# Designing a minibinder against Salmonella LeuO

The target was LeuO, a probable helix-turn-helix transcriptional regulator from Salmonella enterica I. The sequence used may represent only one domain.

Target sequence: MPEVKTEKPHLLDMGKPQLRMVDLNLLTVFDAVMQEQNITRAAHTLGMSQPAVSNAVARLKVMFNDELFVRYGRGIQPTARAFQLFGSVRQALQLGAK

The site combined a largely hydrophobic helical surface, a neighboring loop and a polar edge. The binder was a helical protein of 75 residues.

Starting binder: SNSRLALQIVFAALLLAASAPSAKEEEKTFDEYESRLKSMLASASDGDGEEKELIERALSVLSDARERFRKRRAQ

Folding the sequences together gives this model.
Amino acid sequence: MPEVKTEKPHLLDMGKPQLRMVDLNLLTVFDAVMQEQNITRAAHTLGMSQPAVSNAVARLKVMFNDELFVRYGRGIQPTARAFQLFGSVRQALQLGAK
Amino acid sequence: SNSRLALQIVFAALLLAASAPSAKEEEKTFDEYESRLKSMLASASDGDGEEKELIERALSVLSDARERFRKRRAQ
């Protein structure tokens, strides 16, 4: 293993995530928050509590090493990184949709 | 199921590419995960056209993601 240390959580061990540890529900949360730009409305759309959505967003921030969403007015504004990821995440979710 | 695995592979590629320290590492990530999907496609049974089509769509998603990452770095 290289001596270079990563700031990532161990689920991305050695810079490669173990596929069984990738929680696909987190992508669904990301998608809903991007579309609603409001945690309360995203929670309603997902049928989840607001704390559950906030926890999922916190995990996404760690996994992507970005804030993803910042407070803006009474809602949130996605970061540049979140917008960059959005198109690809939506396409990936279409693979699992039936 | 290969459909769940294909989705997990695409997601893993996005995670690693988003964290890549350089364009070179980013491209290497996409190459690695693309190769894995191609290997899955080559191993898919001849009689499972739906599975093969899903893997091919996953490859297309990965290709589109690679282009989005390239455009971001070109800015």
């Amino acid at each position: 293993m290289p001596e270079v240390k990563t700031e990532k959580p161990h689920l991305l061990d050695m810079g490669k995530p173990q596929l069984r540890m990738v929680d696909l529900n987190l992508l669904t949360v990301f998608d809903a928050v991007m579309q609603e730009q409001n945690i309360t409305r995203a929670a309603h759309t997902l049928g989840m509590s607001q704390p559950a959505v906030s926890n999922a967003v916190a995990r996404l921030k760690v996994m992507f090493n970005d804030e993803l969403f910042v407070r803006y007015g009474r809602g949130i504004q996605p970061t540049a990184r979140a917008f960059q990821l959005f198109g690809s995440v939506r396409q990936a979710l279409q693979l699992g949709a039936k | 199921s290969n459909s769940r695995l294909a989705l997990q592979i695409v997601f893993a590629a996005l995670l690693l590419a988003a964290s890549a320290p350089s364009a070179k590492e980013e491209e290497k990530t996409f190459d690695e995960y693309e190769s894995r999907l191609k290997s899955m496609l080559a191993s898919a049974s001849d009689g499972d056209g739906e599975e093969k089509e899903l893997i091919e769509r996953a490859l297309s998603v990965l290709s589109d993601a690679r282009e989005r990452f390239r455009k971001r770095r070109a800015q």

At the start, binder helix 1 lay against target L19, L24, L27, M63, F64 and A92, while helix 3 ran along target Q84, S88, Q91 and L95. All structures here were computed, so every effect on binding is a prediction rather than a measurement. Each variant was built on, and compared with, the best design so far, called the reference.

## 1. R57I

With R57I applied, predicted binding was greatly reduced, and the substitution was dropped. Binder R57, on helix 3, had only grazed target L95. The variant could not be placed on the target with confidence, so its contacts offered no explanation.

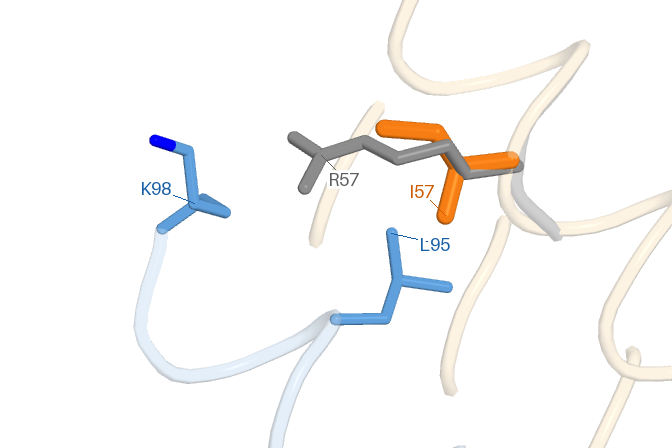
R57I near target L95 and K98, with the old side chain gray, the new one orange and target residues blue. Throughout, dashed lines are the polar contacts of just the one model drawn; the discussion ignores those that don't recur across predictions.

## 2. R72Q

With R72Q in place, modeled binding was about the same, and the reference stood. On helix 3, binder R72 had touched and hydrogen-bonded to target Q84, close to the like charge of target R81. Glutamine kept only the packing, while binder L7 gained target L95. Relief of repulsion may have offset the lost hydrogen bond.

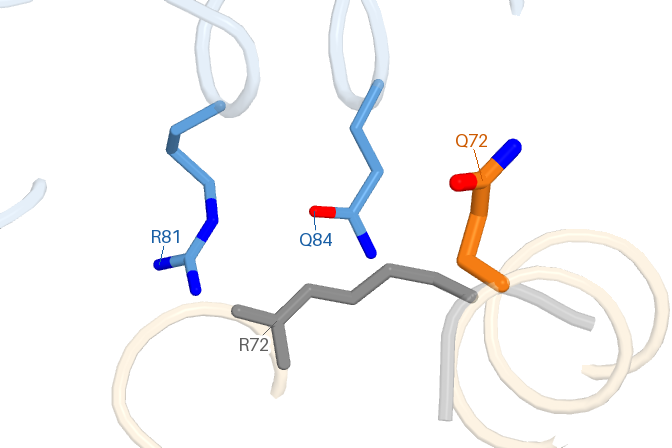
R72Q with target R81 and Q84.

## 3. S19R

The interface after S19R was predicted to be more stable, and this variant became the reference. Binder S19, on helix 1, had scarcely reached target M63. Arginine lay against target L12 and N65 and hydrogen-bonded to the backbone of target V62, so its length and donor groups probably helped. Binder L15 also gained packing with target P17, as did binder A18 with target R81.

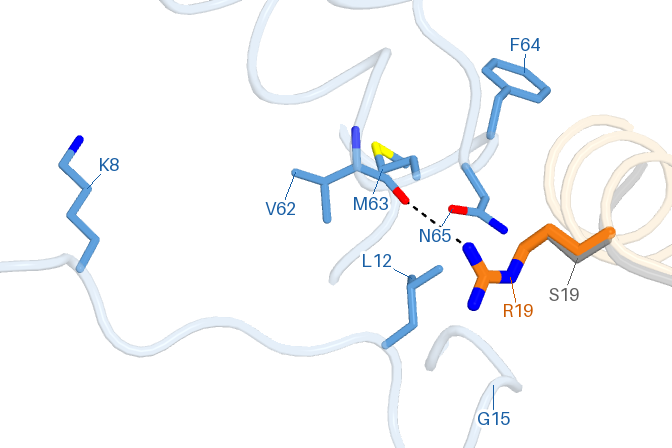
S19R with target L12, V62, M63 and N65.

## 4. S60K

Carrying S60K, the design was predicted to bind much like the reference, which was retained. Neither serine nor lysine at this helix 3 position made lasting contact with the target, which probably explained the indifference. Elsewhere, binder A18 lost its packing against target R81.

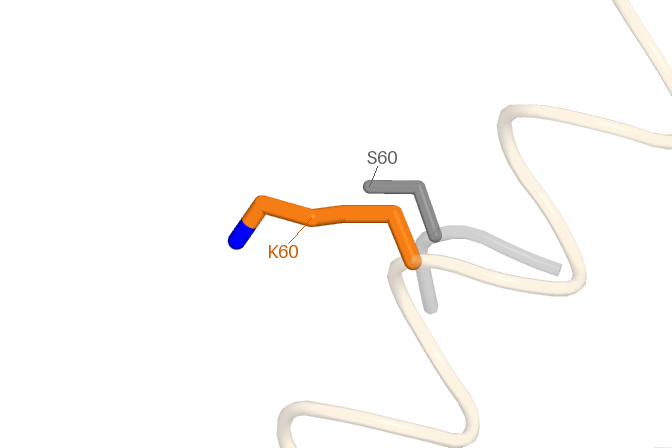
S60K, with no target residue close enough to be drawn.

## 5. L14I

Once L14I was in the sequence, computed affinity was lower, so leucine stayed. Both side chains met target S88 from helix 1, but binder A18 lost its packing against target F64 and R81. Isoleucine branches closer to the backbone and may have altered how the next helical turn sat.

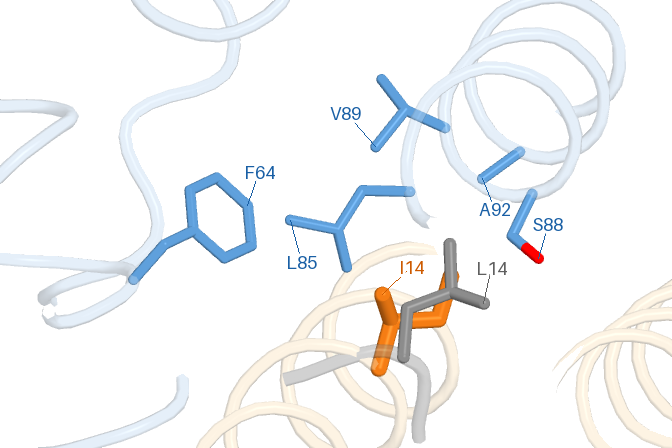
L14I with target F64, L85, S88 and V89.

## 6. F11S

With F11S applied, predicted binding was reduced, and the variant was set aside. Binder F11, on helix 1, had nestled among target V22, L27, M63 and F64, whereas serine only brushed target L24, L27 and A92. Among other changes, binder Q8 lost its hydrogen bond to the target L19 backbone. A small polar residue, with nothing to compensate, probably left this hydrophobic patch poorly covered.

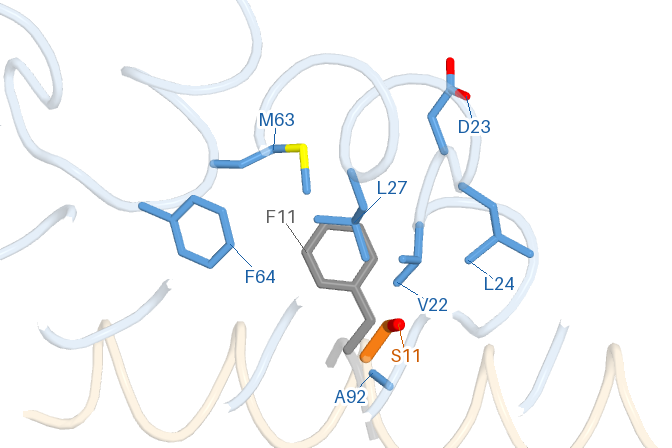
F11S with target V22, L27, M63 and F64.

## 7. A18Q

With A18Q in place, modeled binding was weaker, and alanine was kept. Both residues touched target F64 and R81 from helix 1. Glutamine also reached target L85, but the hydrogen bond between the binder backbone and target R81 disappeared. That bond may have depended on the close approach a small side chain allows.

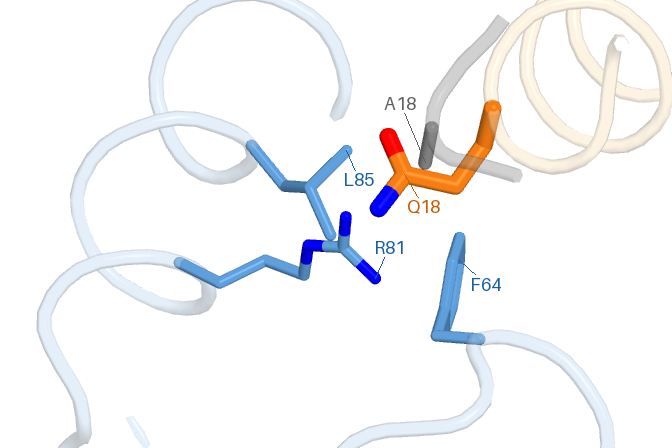
A18Q with target F64, R81 and L85.

## 8. F11L/V61A

The interface after F11L/V61A was predicted to be less stable, and neither substitution was kept. Binder L11 touched target L27 and A92 but missed target V22, M63 and F64. On helix 3, binder A61 kept target Q91 and lost target L95. The binder shifted, bringing its I9 and Y33 against target M14 and breaking the bond from its Q8 to target L19. Losing the aromatic ring may have contributed, though this variant did not separate the two changes.

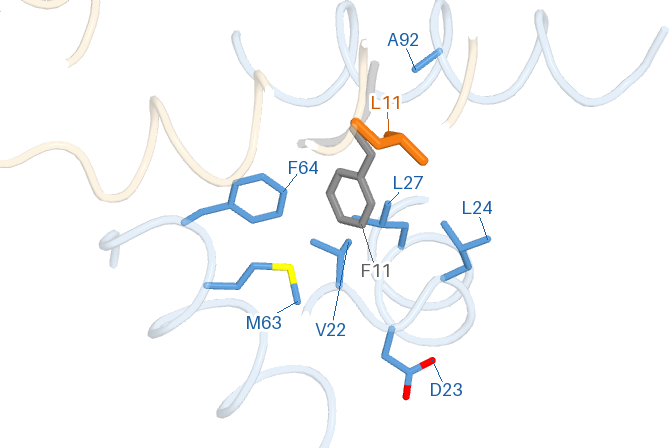
F11L with target V22, L27, M63, F64 and A92.

## 9. L7V

Carrying L7V, the design was expected to bind about as well as the reference, which remained in place. Like leucine, valine at this helix 1 position touched target L24 and A92, and it also met target L95. A smaller hydrophobic side chain apparently sufficed.

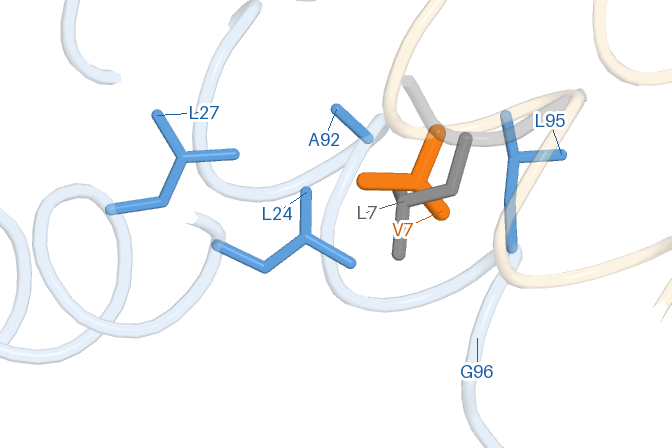
L7V with target L24, A92 and L95.

## 10. Q8D

Once Q8D was in the sequence, predicted affinity was much lower, and the variant was discarded. Binder Q8, on helix 1, had touched target L19 and L24 and hydrogen-bonded to the target L19 backbone. Aspartate kept only the packing with target L19, while binder I9 lost that same partner and binder F11 lost target F64. A negative charge beside hydrophobic side chains and backbone carbonyls was probably costly.

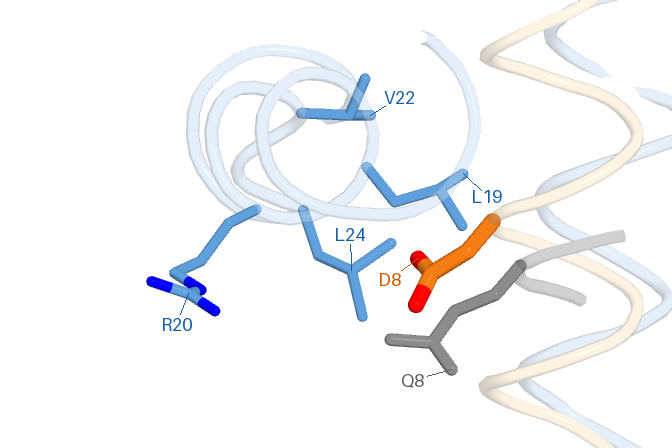
Q8D with target L19, R20, V22 and L24.

## 11. F11I

With F11I applied, modeled binding was reduced, so the reference stood. Of the phenylalanine's partners, isoleucine retained only target L27. The binder moved, its R4 and Q8 left target L24, and its Q8 lost the bond to target L19. Hydrophobic character alone apparently did not replace the ring's reach.

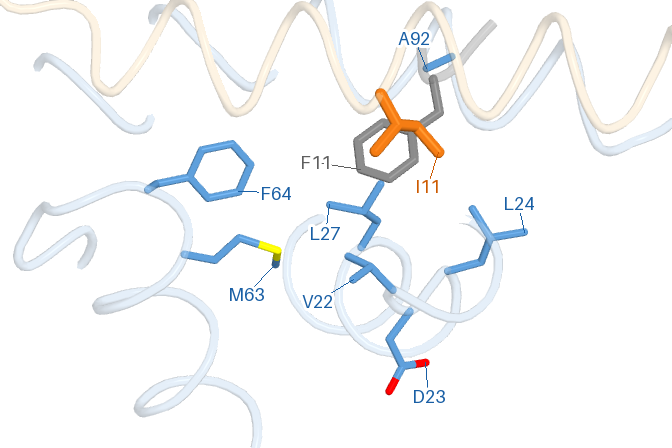
F11I with target V22, L27, M63 and F64.

## 12. R72A

With R72A in place, predicted binding was stronger, and the substitution joined S19R in the reference. By this stage binder R72 merely rested against target Q84, as did alanine, so the contacts did not explain the gain. Alanine's small size or preference for helices may have helped. Charge removal alone was an unlikely cause, since glutamine had brought no gain.

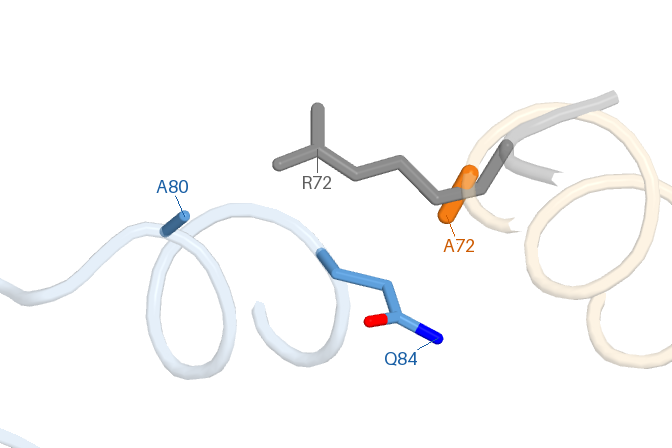
R72A with target A80 and Q84.

## 13. L7D

The interface after L7D was computed to be less stable, and leucine was retained. Binder L7 had lain against target L24, L27 and A92, whereas aspartate touched only target L95. Binder D64 also lost its packing with target Q91. Together with the tolerance of valine, this suggested that the position needed a nonpolar side chain.

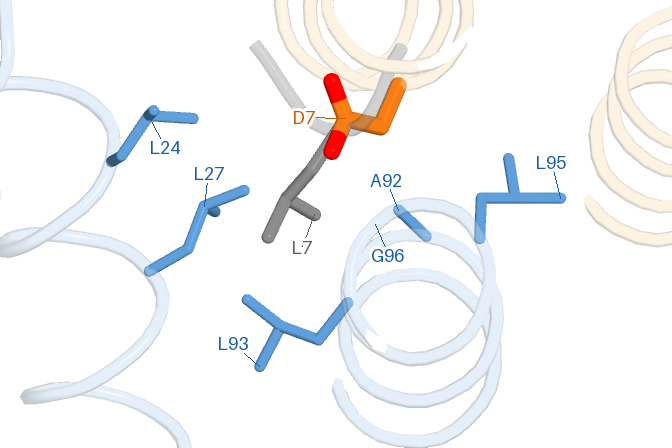
L7D with target L24, L27, A92 and L95.

## 14. Q8Y

Carrying Q8Y, the design showed little change in predicted binding and was not adopted. Tyrosine kept target L24 but gave up target L19 and V22, including the backbone hydrogen bond, and binder L7 lost target L27. The bond therefore seemed dispensable with a large neutral residue here, which pointed to charge or short reach as aspartate's problem.

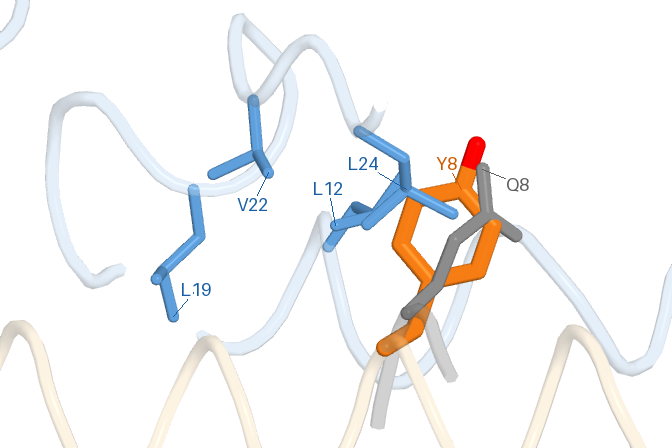
Q8Y with target L12, L19, V22 and L24.

## 15. L15V

Once L15V was in the sequence, computed affinity was higher, and the substitution was carried forward with S19R/R72A. At this helix 1 position, valine preserved the contacts with target M63 and F64 and released target P17. A compact side chain may have fitted better, but no new contact accounted for the improvement.

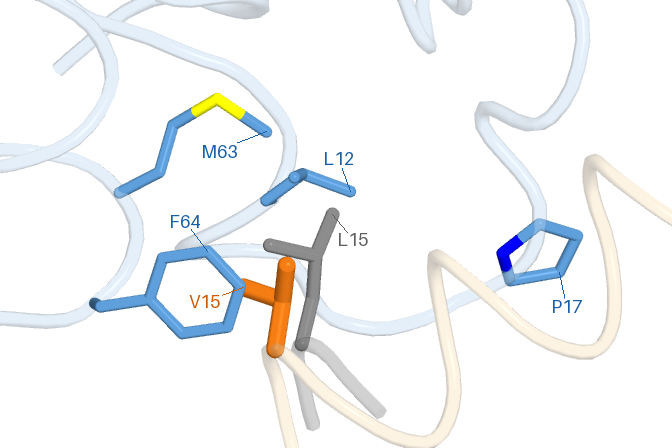
L15V with target P17, M63 and F64.

## 16. L14I

With L14I applied to the updated reference, predicted binding was again reduced, and leucine stayed. Contact with target S88 persisted, but binder A18 once more lost its packing against target R81. Binder L7 also lost target L27, while binder F11 gained target L24. The repeat supported the idea that isoleucine's shape disturbed neighboring contacts.

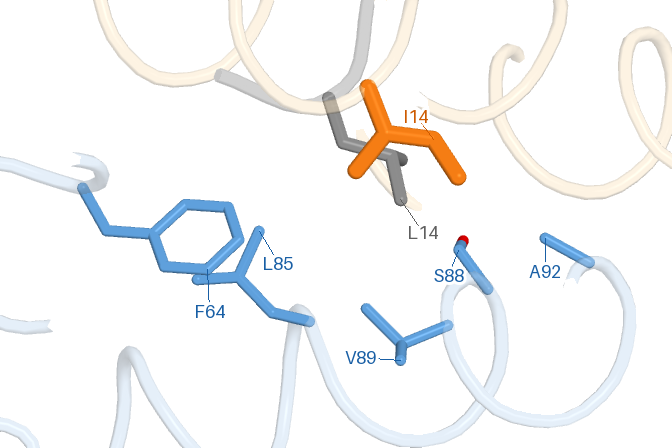
L14I with target F64, S88, V89 and A92.

## 17. V61A

With V61A in place, modeled binding was about level with the reference, which was kept. Alanine still touched target Q91 but no longer reached target L95. Binder L16 gained target L11, and binder L7 lost target L27. The valine's extra bulk seemed expendable when nothing else was changed.

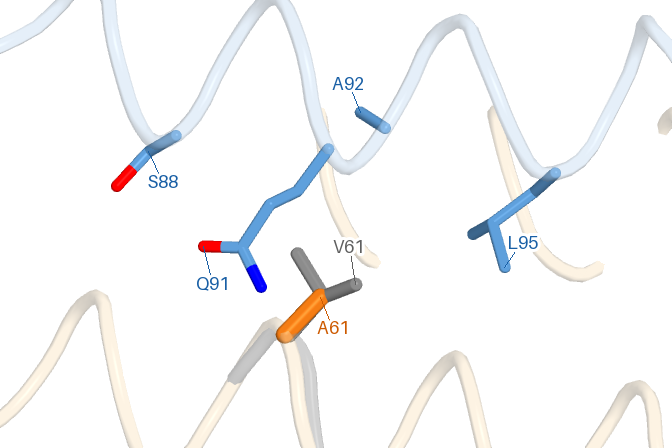
V61A with target Q91 and L95.

## 18. L14I/V61A

The interface after L14I/V61A was predicted to be far less stable, and the pair was dropped. Binder I14 kept target S88, and binder A61 kept target Q91 while losing target L95. Farther away, binder Q8 and I9 both let go of target L19. The penalty exceeded that of L14I alone, suggesting that a tolerable loss of packing on helix 3 became costly once helix 1 was disturbed.

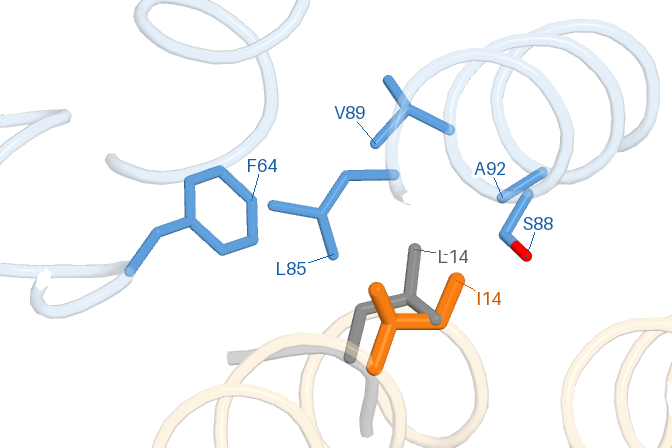
L14I with target L85, S88, V89 and A92.

## 19. F11A/A12M

Carrying F11A/A12M, the design was predicted to be a stronger binder and became the reference. Binder F11 had touched target V22, L26, L27, M63 and F64, of which alanine kept only V22. Next along helix 1, binder A12 had just skimmed target L19, whereas methionine lay along target R20, M21 and V22.

Binder Q8 moved its hydrogen bond from the backbone of target L19 to that of target V22, binder V10 gained target L95, and binder L14 gained target V89. This new packing may have supplied the compensation that earlier replacements of binder F11 lacked. Neither substitution was tested alone, so the credit belonged to the pair.

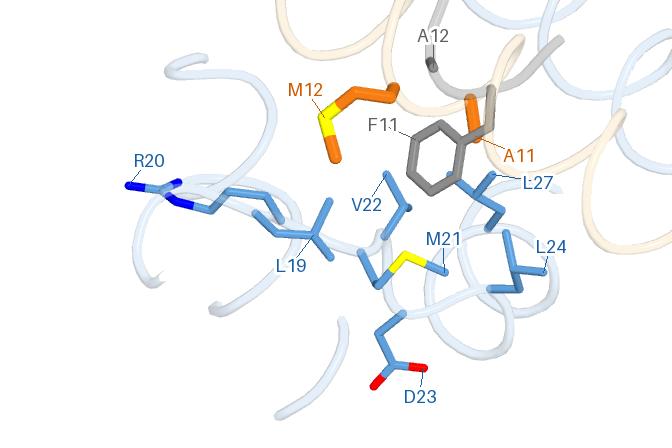
F11A/A12M with target L19, R20, M21, V22 and L27.

## The final design

The best design carried F11A/A12M/L15V/S19R/R72A. Its predicted binding was far better than that of the starting binder, and its interface was modeled with confidence.

Final binder: SNSRLALQIVAMALVLAARAPSAKEEEKTFDEYESRLKSMLASASDGDGEEKELIERALSVLSDARERFRKARAQ

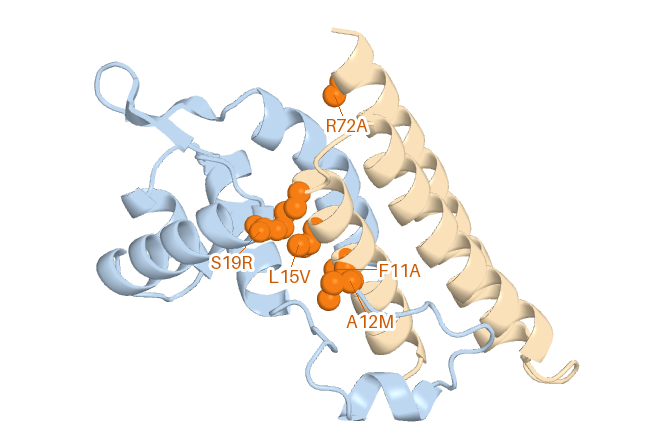
The final complex, with the target pale blue, the binder pale orange and side chains that differ from the start as orange spheres.

## What the target wanted from a binder

On binder helix 1, the predictions favored a hydrophobic face with particular shapes: leucine or valine at 7 against target L24 and A92, leucine at 14 against target S88 and V89, and valine at 15 against target M63 and F64. The region around target V22 was served by binder F11 or, better, by binder A11 and M12 together. Hydrogen bonds flanked this face, from binder Q8 and R19 to the target backbone and between the backbone of the small binder A18 and target R81.

On helix 3, the predictions favored alanine at 72 beside target Q84, and keeping arginine at 57 beside target L95. Valine at 61 appeared to matter once position 14 was altered. Binder D64 and R68 hydrogen-bonded to target Q91, with R68 also reaching target S88, but neither was varied.

The predictions disfavored aspartate at binder positions 7 and 8, isoleucine at 14 and 57, glutamine at 18, and removal of the F11 ring without compensating packing next to it.